# Shaping a minibinder against a Nocardia WXG100 protein

A loop tryptophan, grouped with a phenylalanine and a tyrosine from nearby helical segments, marked one end of the binding site on this WXG100 family type VII secretion target from Nocardia. From there, a largely hydrophobic strip ran along the helices.

Target sequence: MGKDLDFKGEHAERVAGEVDALSERIQAVLTKISGAETALWGCWGTDKTGQAFANGDNKNGYIASSEGQREVIASYPEFLSGDKGYAPEFRAAAKLLNATEQGNKAEIERPGRARR

Starting minibinder, 72 residues: SRYELVQEFVDFIAELILLVEPLGEAAARKTIASLRENIENAEKYASKDSDKKEIASMKEALDAIEKKLDSQ

Here is the predicted structure of the unmutated complex.
Amino acid sequence: MGKDLDFKGEHAERVAGEVDALSERIQAVLTKISGAETALWGCWGTDKTGQAFANGDNKNGYIASSEGQREVIASYPEFLSGDKGYAPEFRAAAKLLNATEQGNKAEIERPGRARR
Amino acid sequence: SRYELVQEFVDFIAELILLVEPLGEAAARKTIASLRENIENAEKYASKDSDKKEIASMKEALDAIEKKLDSQ
């Protein structure tokens, strides 16, 4: 019983850490592509071909679509590590499992006896 | 160049796939589709041989990374 709860609490904490690490790596990849985009901004030029690439016919070009893509992918760190995300949920579970183990241990060490 | 920008996104897709296969694949396929649309918009006005060659090269780069996704 207590050993199973300890193992599950430690596992939940490890999973929370792994989720946070993934969230950080996704953020790093996003930062890298944003830097490359900044360095190449305007690379499409000012002629009809380049403007069609950038703007399309009805704001359906690269500029609009790249912002939408970044917004979708940027939601992944929030889903993983945000206040209501997976990492906080696993940490809350670990905390509950650890508190239960500590309560069981304290109860065993003080089996209804008063301190002398 | 437009080709250089597309190549940066191909590299980004390769990194994203390695990080999270289910989420990364969906995002990668959406990025490929969006860039393909941008290229097709440009293609409507491409009259110079250099623009046509650049467009073909960009499509080739997207096709290559998409084939890697399809083979997983």

All structures and outcomes here were computed from predicted models of the interface, and none was measured.

The binder's first helix placed L5 against target W44, F53 and Y62, with F9, F12 and L19 following along the strip. Its second helix ran back toward target F53. Each trial added mutations to the template, the best design so far, and only an improvement was carried forward.

## Trial 1: F12Q and D51S

F12Q with D51S was expected to leave the complex about as stable. Glutamine gave up the ring's packing on target V29 and I73, while serine removed a like charge near target D47. Loss and relief may have cancelled.

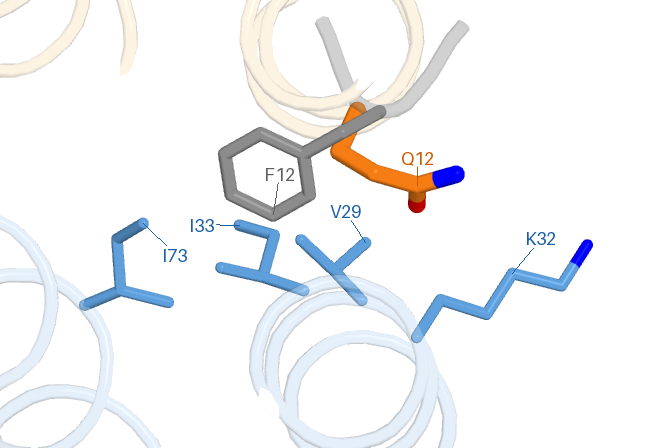
F12Q beside target V29, K32, I33 and I73, with the old side chain gray, the new orange and the target's residues blue. Throughout, dashed lines are the polar contacts of just the one model drawn; the discussion ignores those that don't recur across predictions.

## Trial 2: N38R and N41L

With N38R and N41L, predicted binding suffered greatly. The second-helix asparagines had rested on target F53, Y62 and G56, and the variant could not be placed reliably. Arginine may have crowded the aromatic rings, but neither mutation was tested alone.

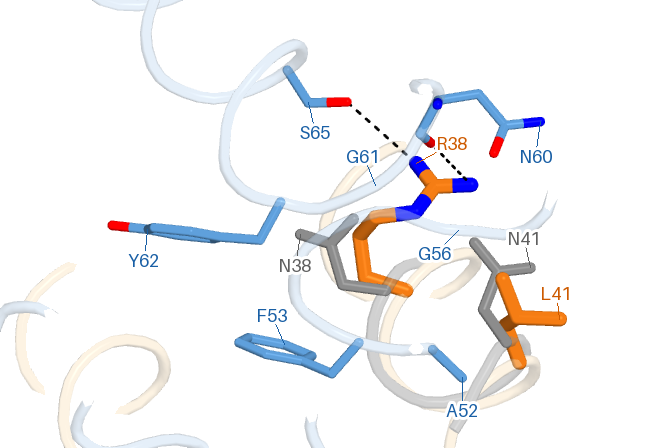
N38R and N41L with target F53, G56, N60 and Y62.

## Trial 3: E15D and K30F

The E15D and K30F variant showed essentially unchanged predicted binding. The shorter acid kept its contact with target V29 but lost the salt bridge to target K32. F30 settled against target Q69, without evident net benefit.

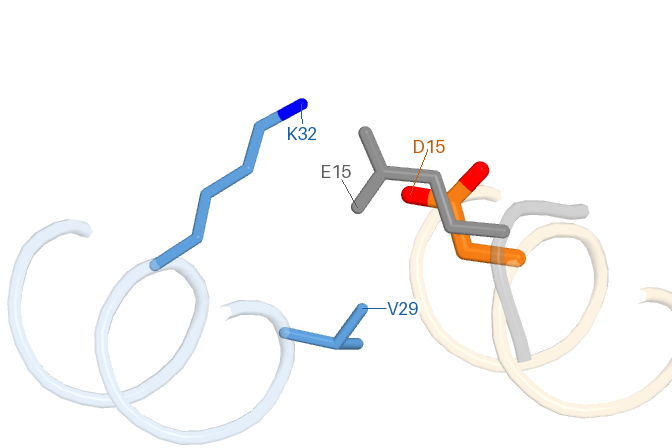
E15D beside target V29 and K32.

## Trial 4: E4R and A42V

E4R with A42V was expected to weaken the complex. Arginine preserved the packing on target L40, whereas valine kept target F53 but lost T49, and binder L35 left target Y62. A branched residue may have fitted the second helix poorly.

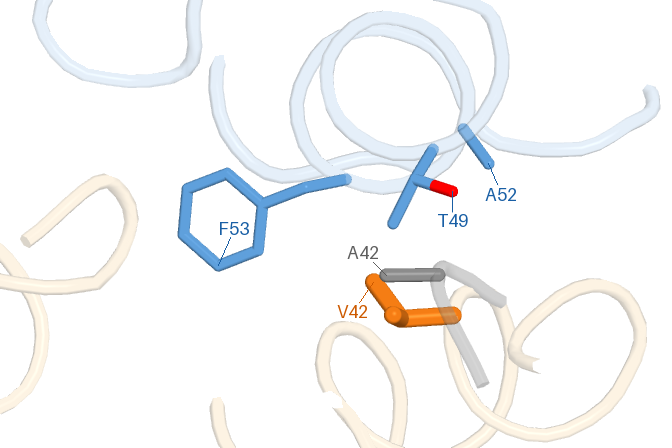
A42V with target T49, A52 and F53.

## Trial 5: S1T and N38P

As for S1T and N38P, modelled binding was little affected. Position 1 remained peripheral. Proline, though usually disruptive in helices, retained target F53 and Y62 and added G61, suggesting that this pose did not need the asparagine's amide.

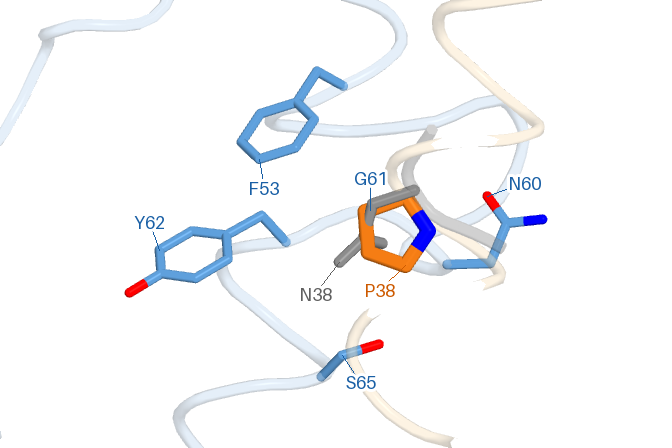
N38P near target F53, G61 and Y62.

## Trial 6: E15D and E37H

The E15D and E37H variant showed much the same predicted binding. Histidine formed a hydrogen bond to the backbone of target N60, while aspartate again lost target K32. That salt bridge appeared either minor or easily compensated.

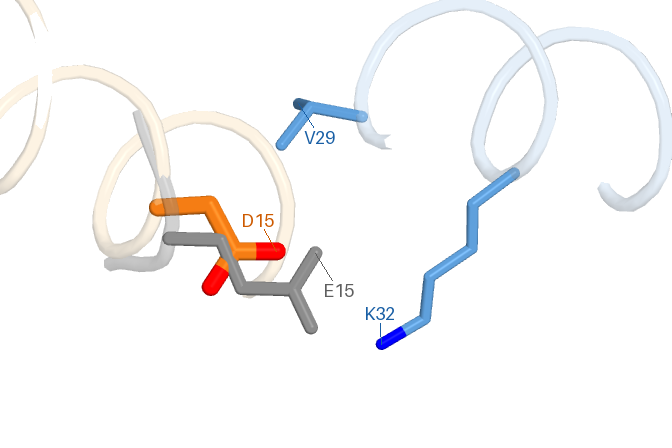
E15D with target V29 and K32.

## Trial 7: Y45F and A46V

Y45F with A46V was expected to make little difference. Phenylalanine still lay on target K48 and A52, and the hydrogen bond to target T49 survived because it needed no tyrosine hydroxyl. V46, in a binder loop, only grazed target T49.

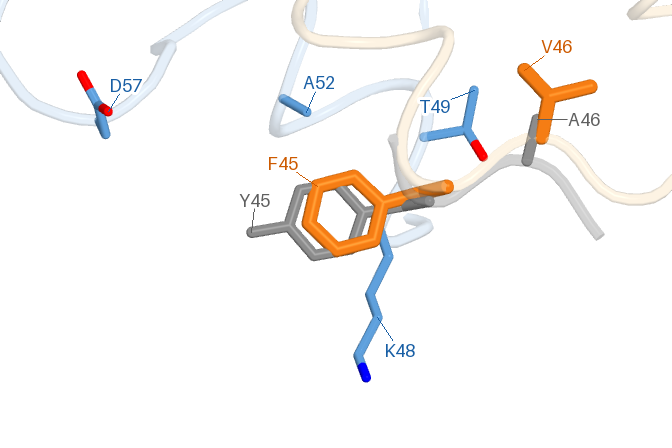
Y45F and A46V beside target K48, T49 and A52.

## Trial 8: F12M and N41F

With F12M and N41F, predicted binding improved, and both entered the template. Methionine preserved the hydrophobic contacts with target V29, I33 and I73. Where N41 had met only target G56, the ring also covered A52, D57 and N60. This broader coverage was the likelier cause, though it was not isolated.

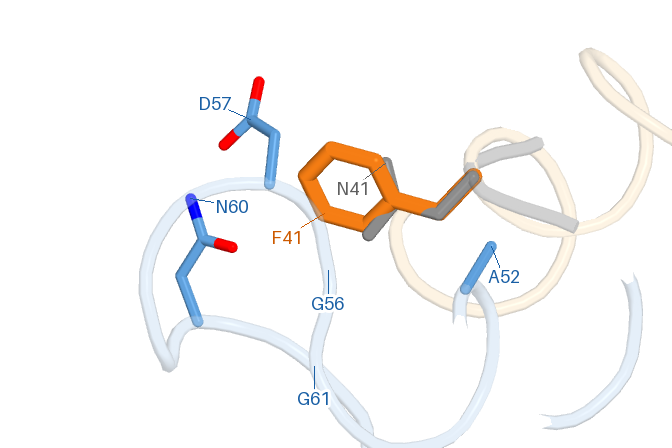
N41F with target A52, G56, D57 and N60.

## Trial 9: F9Y and M12F

The F9Y and M12F variant showed improved predicted binding and became the template. Position 9 left target I33 and E37, packing on Y62 and S66 and hydrogen bonding to the backbone of S65, a role suited to a ring with a polar tip. The restored F12 added target Q69. The binder shifted, so that F41 now lay against target F53, G61, Y62 and S65.

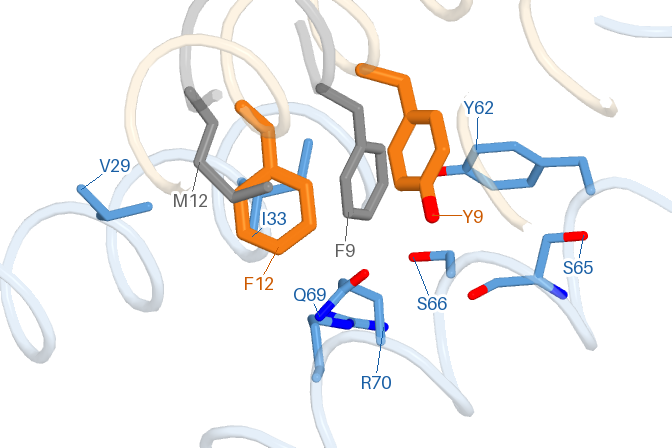
F9Y and M12F with target I33, Y62, S65, S66 and Q69.

## Trial 10: E8N and Y45Q

E8N with Y45Q was expected to weaken the complex greatly. The shorter asparagine scarcely reached target A36, and glutamine exchanged an aromatic contact with target F53 for one with A52. The pose moved, and binder Y9 lost its bond to the target S65 backbone.

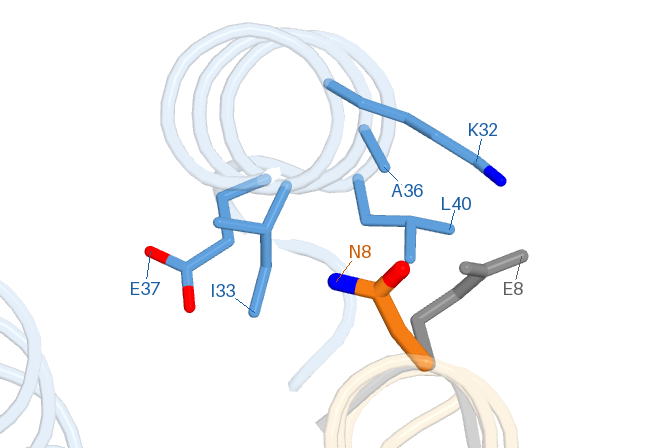
E8N near target I33, A36 and E37.

## Trial 11: L5D and F41I

With L5D and F41I, modelled binding suffered severely, and no dependable arrangement emerged. L5 had nestled among target L40, C43, W44, F53 and Y62, where burying a carboxylate would probably be costly. F41I simultaneously removed a ring from target F53 and Y62.

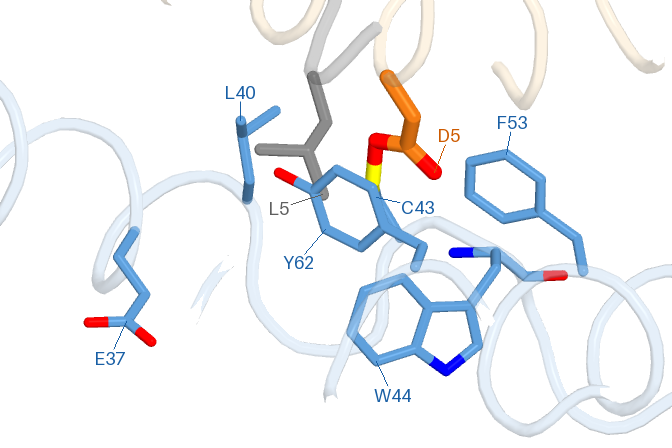
L5D with target L40, C43, W44, F53 and Y62.

## Trial 12: R2W and L16A

The R2W and L16A variant showed sharply reduced predicted binding. Tryptophan gained target W44 and T49, but binder L5 lost target W44 and F53. Alanine kept only target I73, giving up V29 and Q69. Bulk at the helix tip apparently could not replace packing along its length.

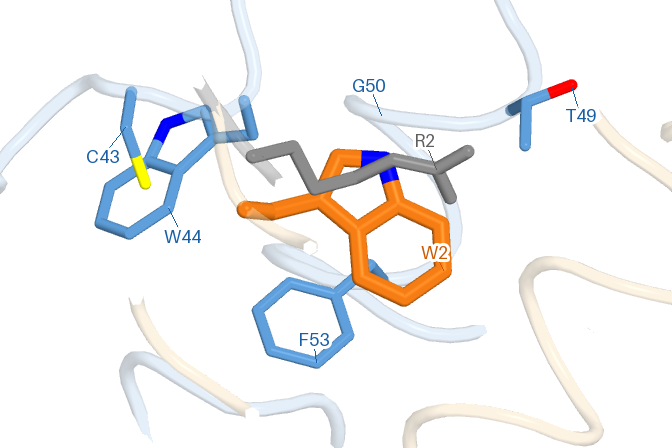
R2W beside target W44, T49 and F53.

## Trial 13: F41K and Y45K

F41K with Y45K was expected to leave the complex far weaker. K41 hydrogen bonded to target N60 and K45 lay along target K48 and A52, but both positions lost target F53. Polar contacts seemed a poor substitute for ring packing.

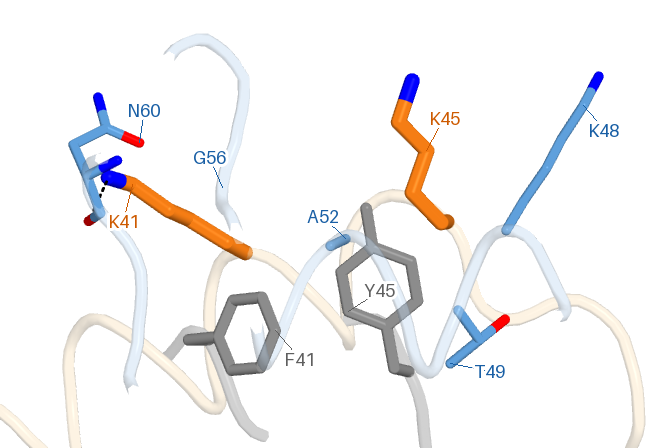
F41K and Y45K near target K48, A52 and N60, with the old binder laid onto the new pose.

## Trial 14: S1F and R2L

As for S1F and R2L, predicted binding fell steeply. F1 hardly met the target, while L2 gained target W44 as binder L5 lost it and the pose shifted. As with R2W, a hydrophobic residue at position 2 may have competed with L5.

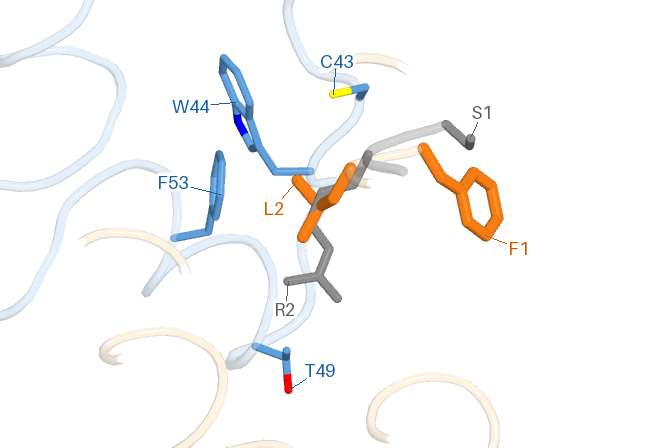
R2L and S1F with target C43, W44 and F53.

## Trial 15: L5T and K30I

The L5T and K30I variant showed greatly reduced predicted binding, and its placement was uncertain. Threonine, smaller and more polar than leucine, probably filled the pocket by target W44 poorly. K30 had rested on target V72, so its replacement may also have mattered.

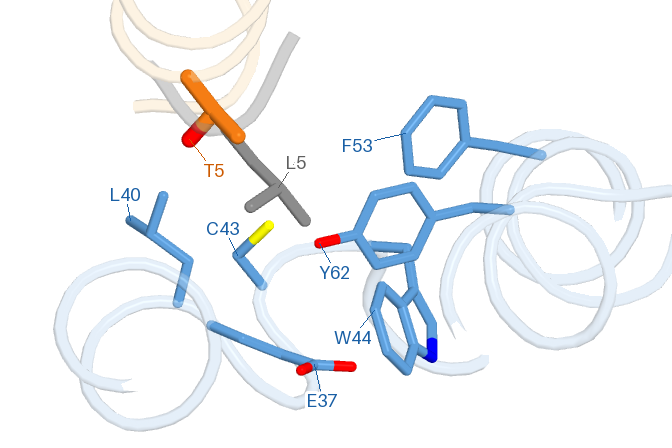
L5T with target L40, W44, F53 and Y62.

## Trial 16: A27M and F41Y

A27M with F41Y was expected to weaken the complex severely. Methionine spread over target V72, I73 and Y76, but alanine's backbone hydrogen bond to Y76 disappeared. Position 41 left target F53 and Y62 and hydrogen bonded to D57 and N60. Either the added bulk or the hydroxyl could have driven the accompanying shift in pose.

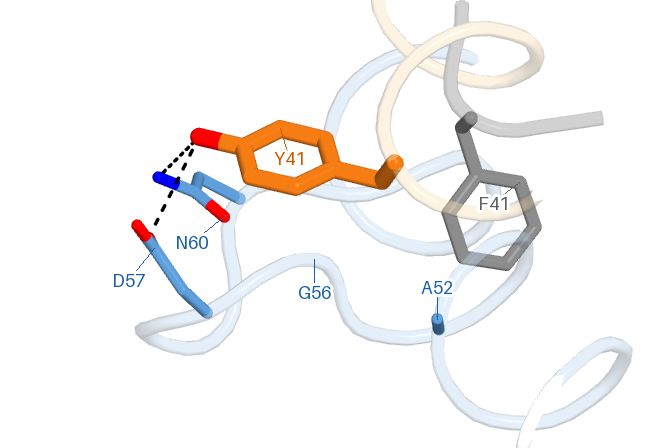
F41Y near target A52, G56, D57 and N60, with the old binder laid onto the new pose.

## Trial 17: L5Y and F12R

With L5Y and F12R, computed binding suffered greatly. Tyrosine kept leucine's partners and bonded to the backbone of target L40, W41 and G42. Arginine bonded to target Y62, S66 and Q69 but lost V29 and I73. The new hydrogen bonds probably did not repay the lost packing and the cost of burying polar groups.

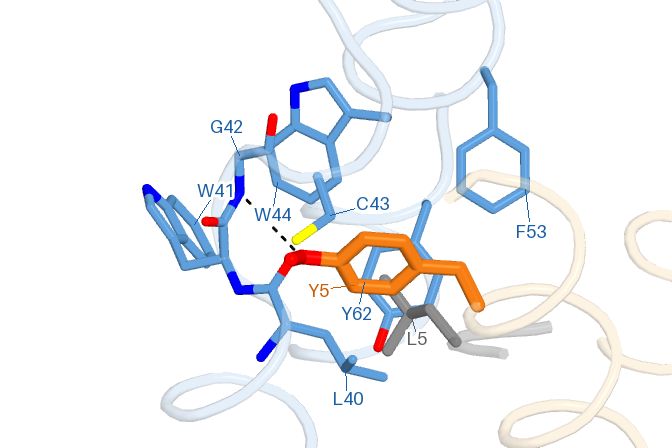
L5Y among target L40, W41, G42, W44 and Y62.

## Trial 18: E4K and A27V

The E4K and A27V variant showed reduced predicted binding. Lysine stayed on target L40. Valine added target I73, but the backbone hydrogen bond to target Y76 vanished and the pose moved. As with A27M, the helices may have needed a small residue to approach closely.

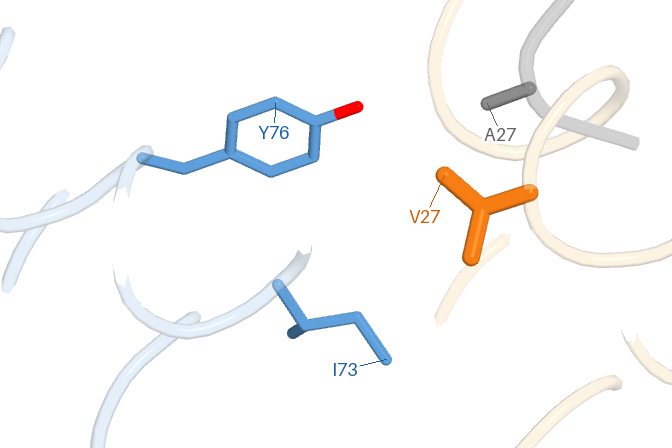
A27V near target I73 and Y76, with the old binder laid onto the new pose.

## Trial 19: E4R and V6F

E4R with V6F was expected to strengthen the complex, and both were kept. Position 4 still met target L40 and position 6 target F53, now with an aromatic ring. Binder Y9 gained hydrogen bonds to target S65 and the S66 backbone. Ring packing was a plausible cause, since E4R had also appeared in a weaker variant, but neither mutation was isolated.

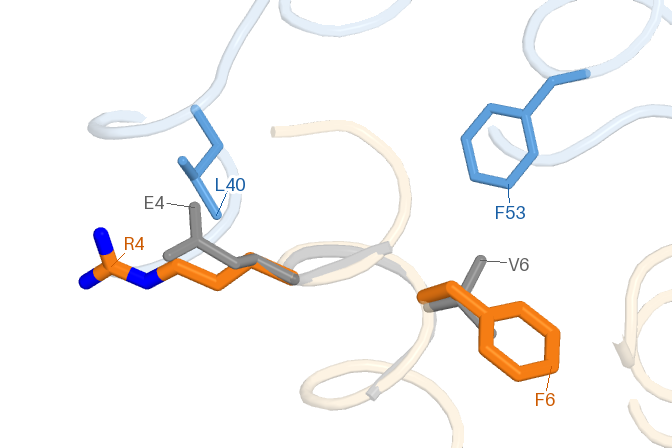
V6F and E4R beside target L40 and F53.

## The resulting design

The best design came from trial 19. It carried E4R, V6F, F9Y and N41F, and was predicted to bind far better than the start, with a confidently modelled interface.

Final sequence: SRYRLFQEYVDFIAELILLVEPLGEAAARKTIASLRENIEFAEKYASKDSDKKEIASMKEALDAIEKKLDSQ

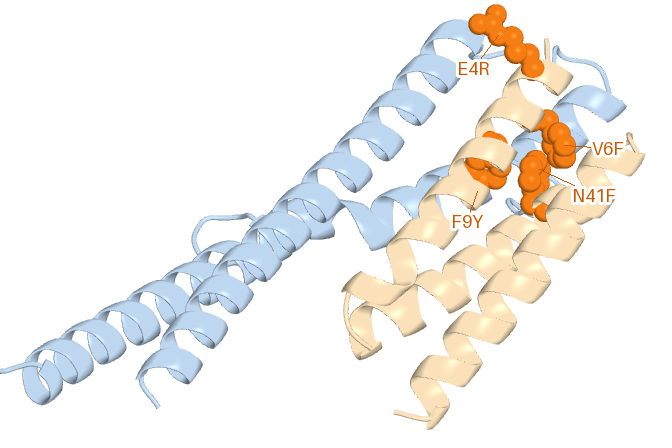
The whole final complex, with the target pale blue, the binder pale orange and the side chains that differ from the start as orange spheres.

## What this target wanted from a binder

The predictions favored a hydrophobic ridge along the binder's first helix: leucine at position 5 for the pocket by target W44, phenylalanine at 12 over target V29, I33 and I73, and leucine at 16 beside it. They also favored aromatic rings at 6, 41 and 45 around target F53, and alanine at 27 against target Y76. Tyrosine at 9 appeared to mark the preferred pose, since every later variant that scored lower and could still be placed had lost its bond to the target S65 backbone.

Positions 15, 37 and 46 seemed tolerant, at least in the starting pose. The models disfavored variants with polar replacements at 5, arginine at 12, lysine or glutamine in place of the second-helix rings, hydrophobic bulk at 2, or larger residues at 27. Because mutations came in pairs, these assignments remained inferences. Overall, the predictions favored hydrogen bonds that accompanied hydrophobic packing over those that replaced it.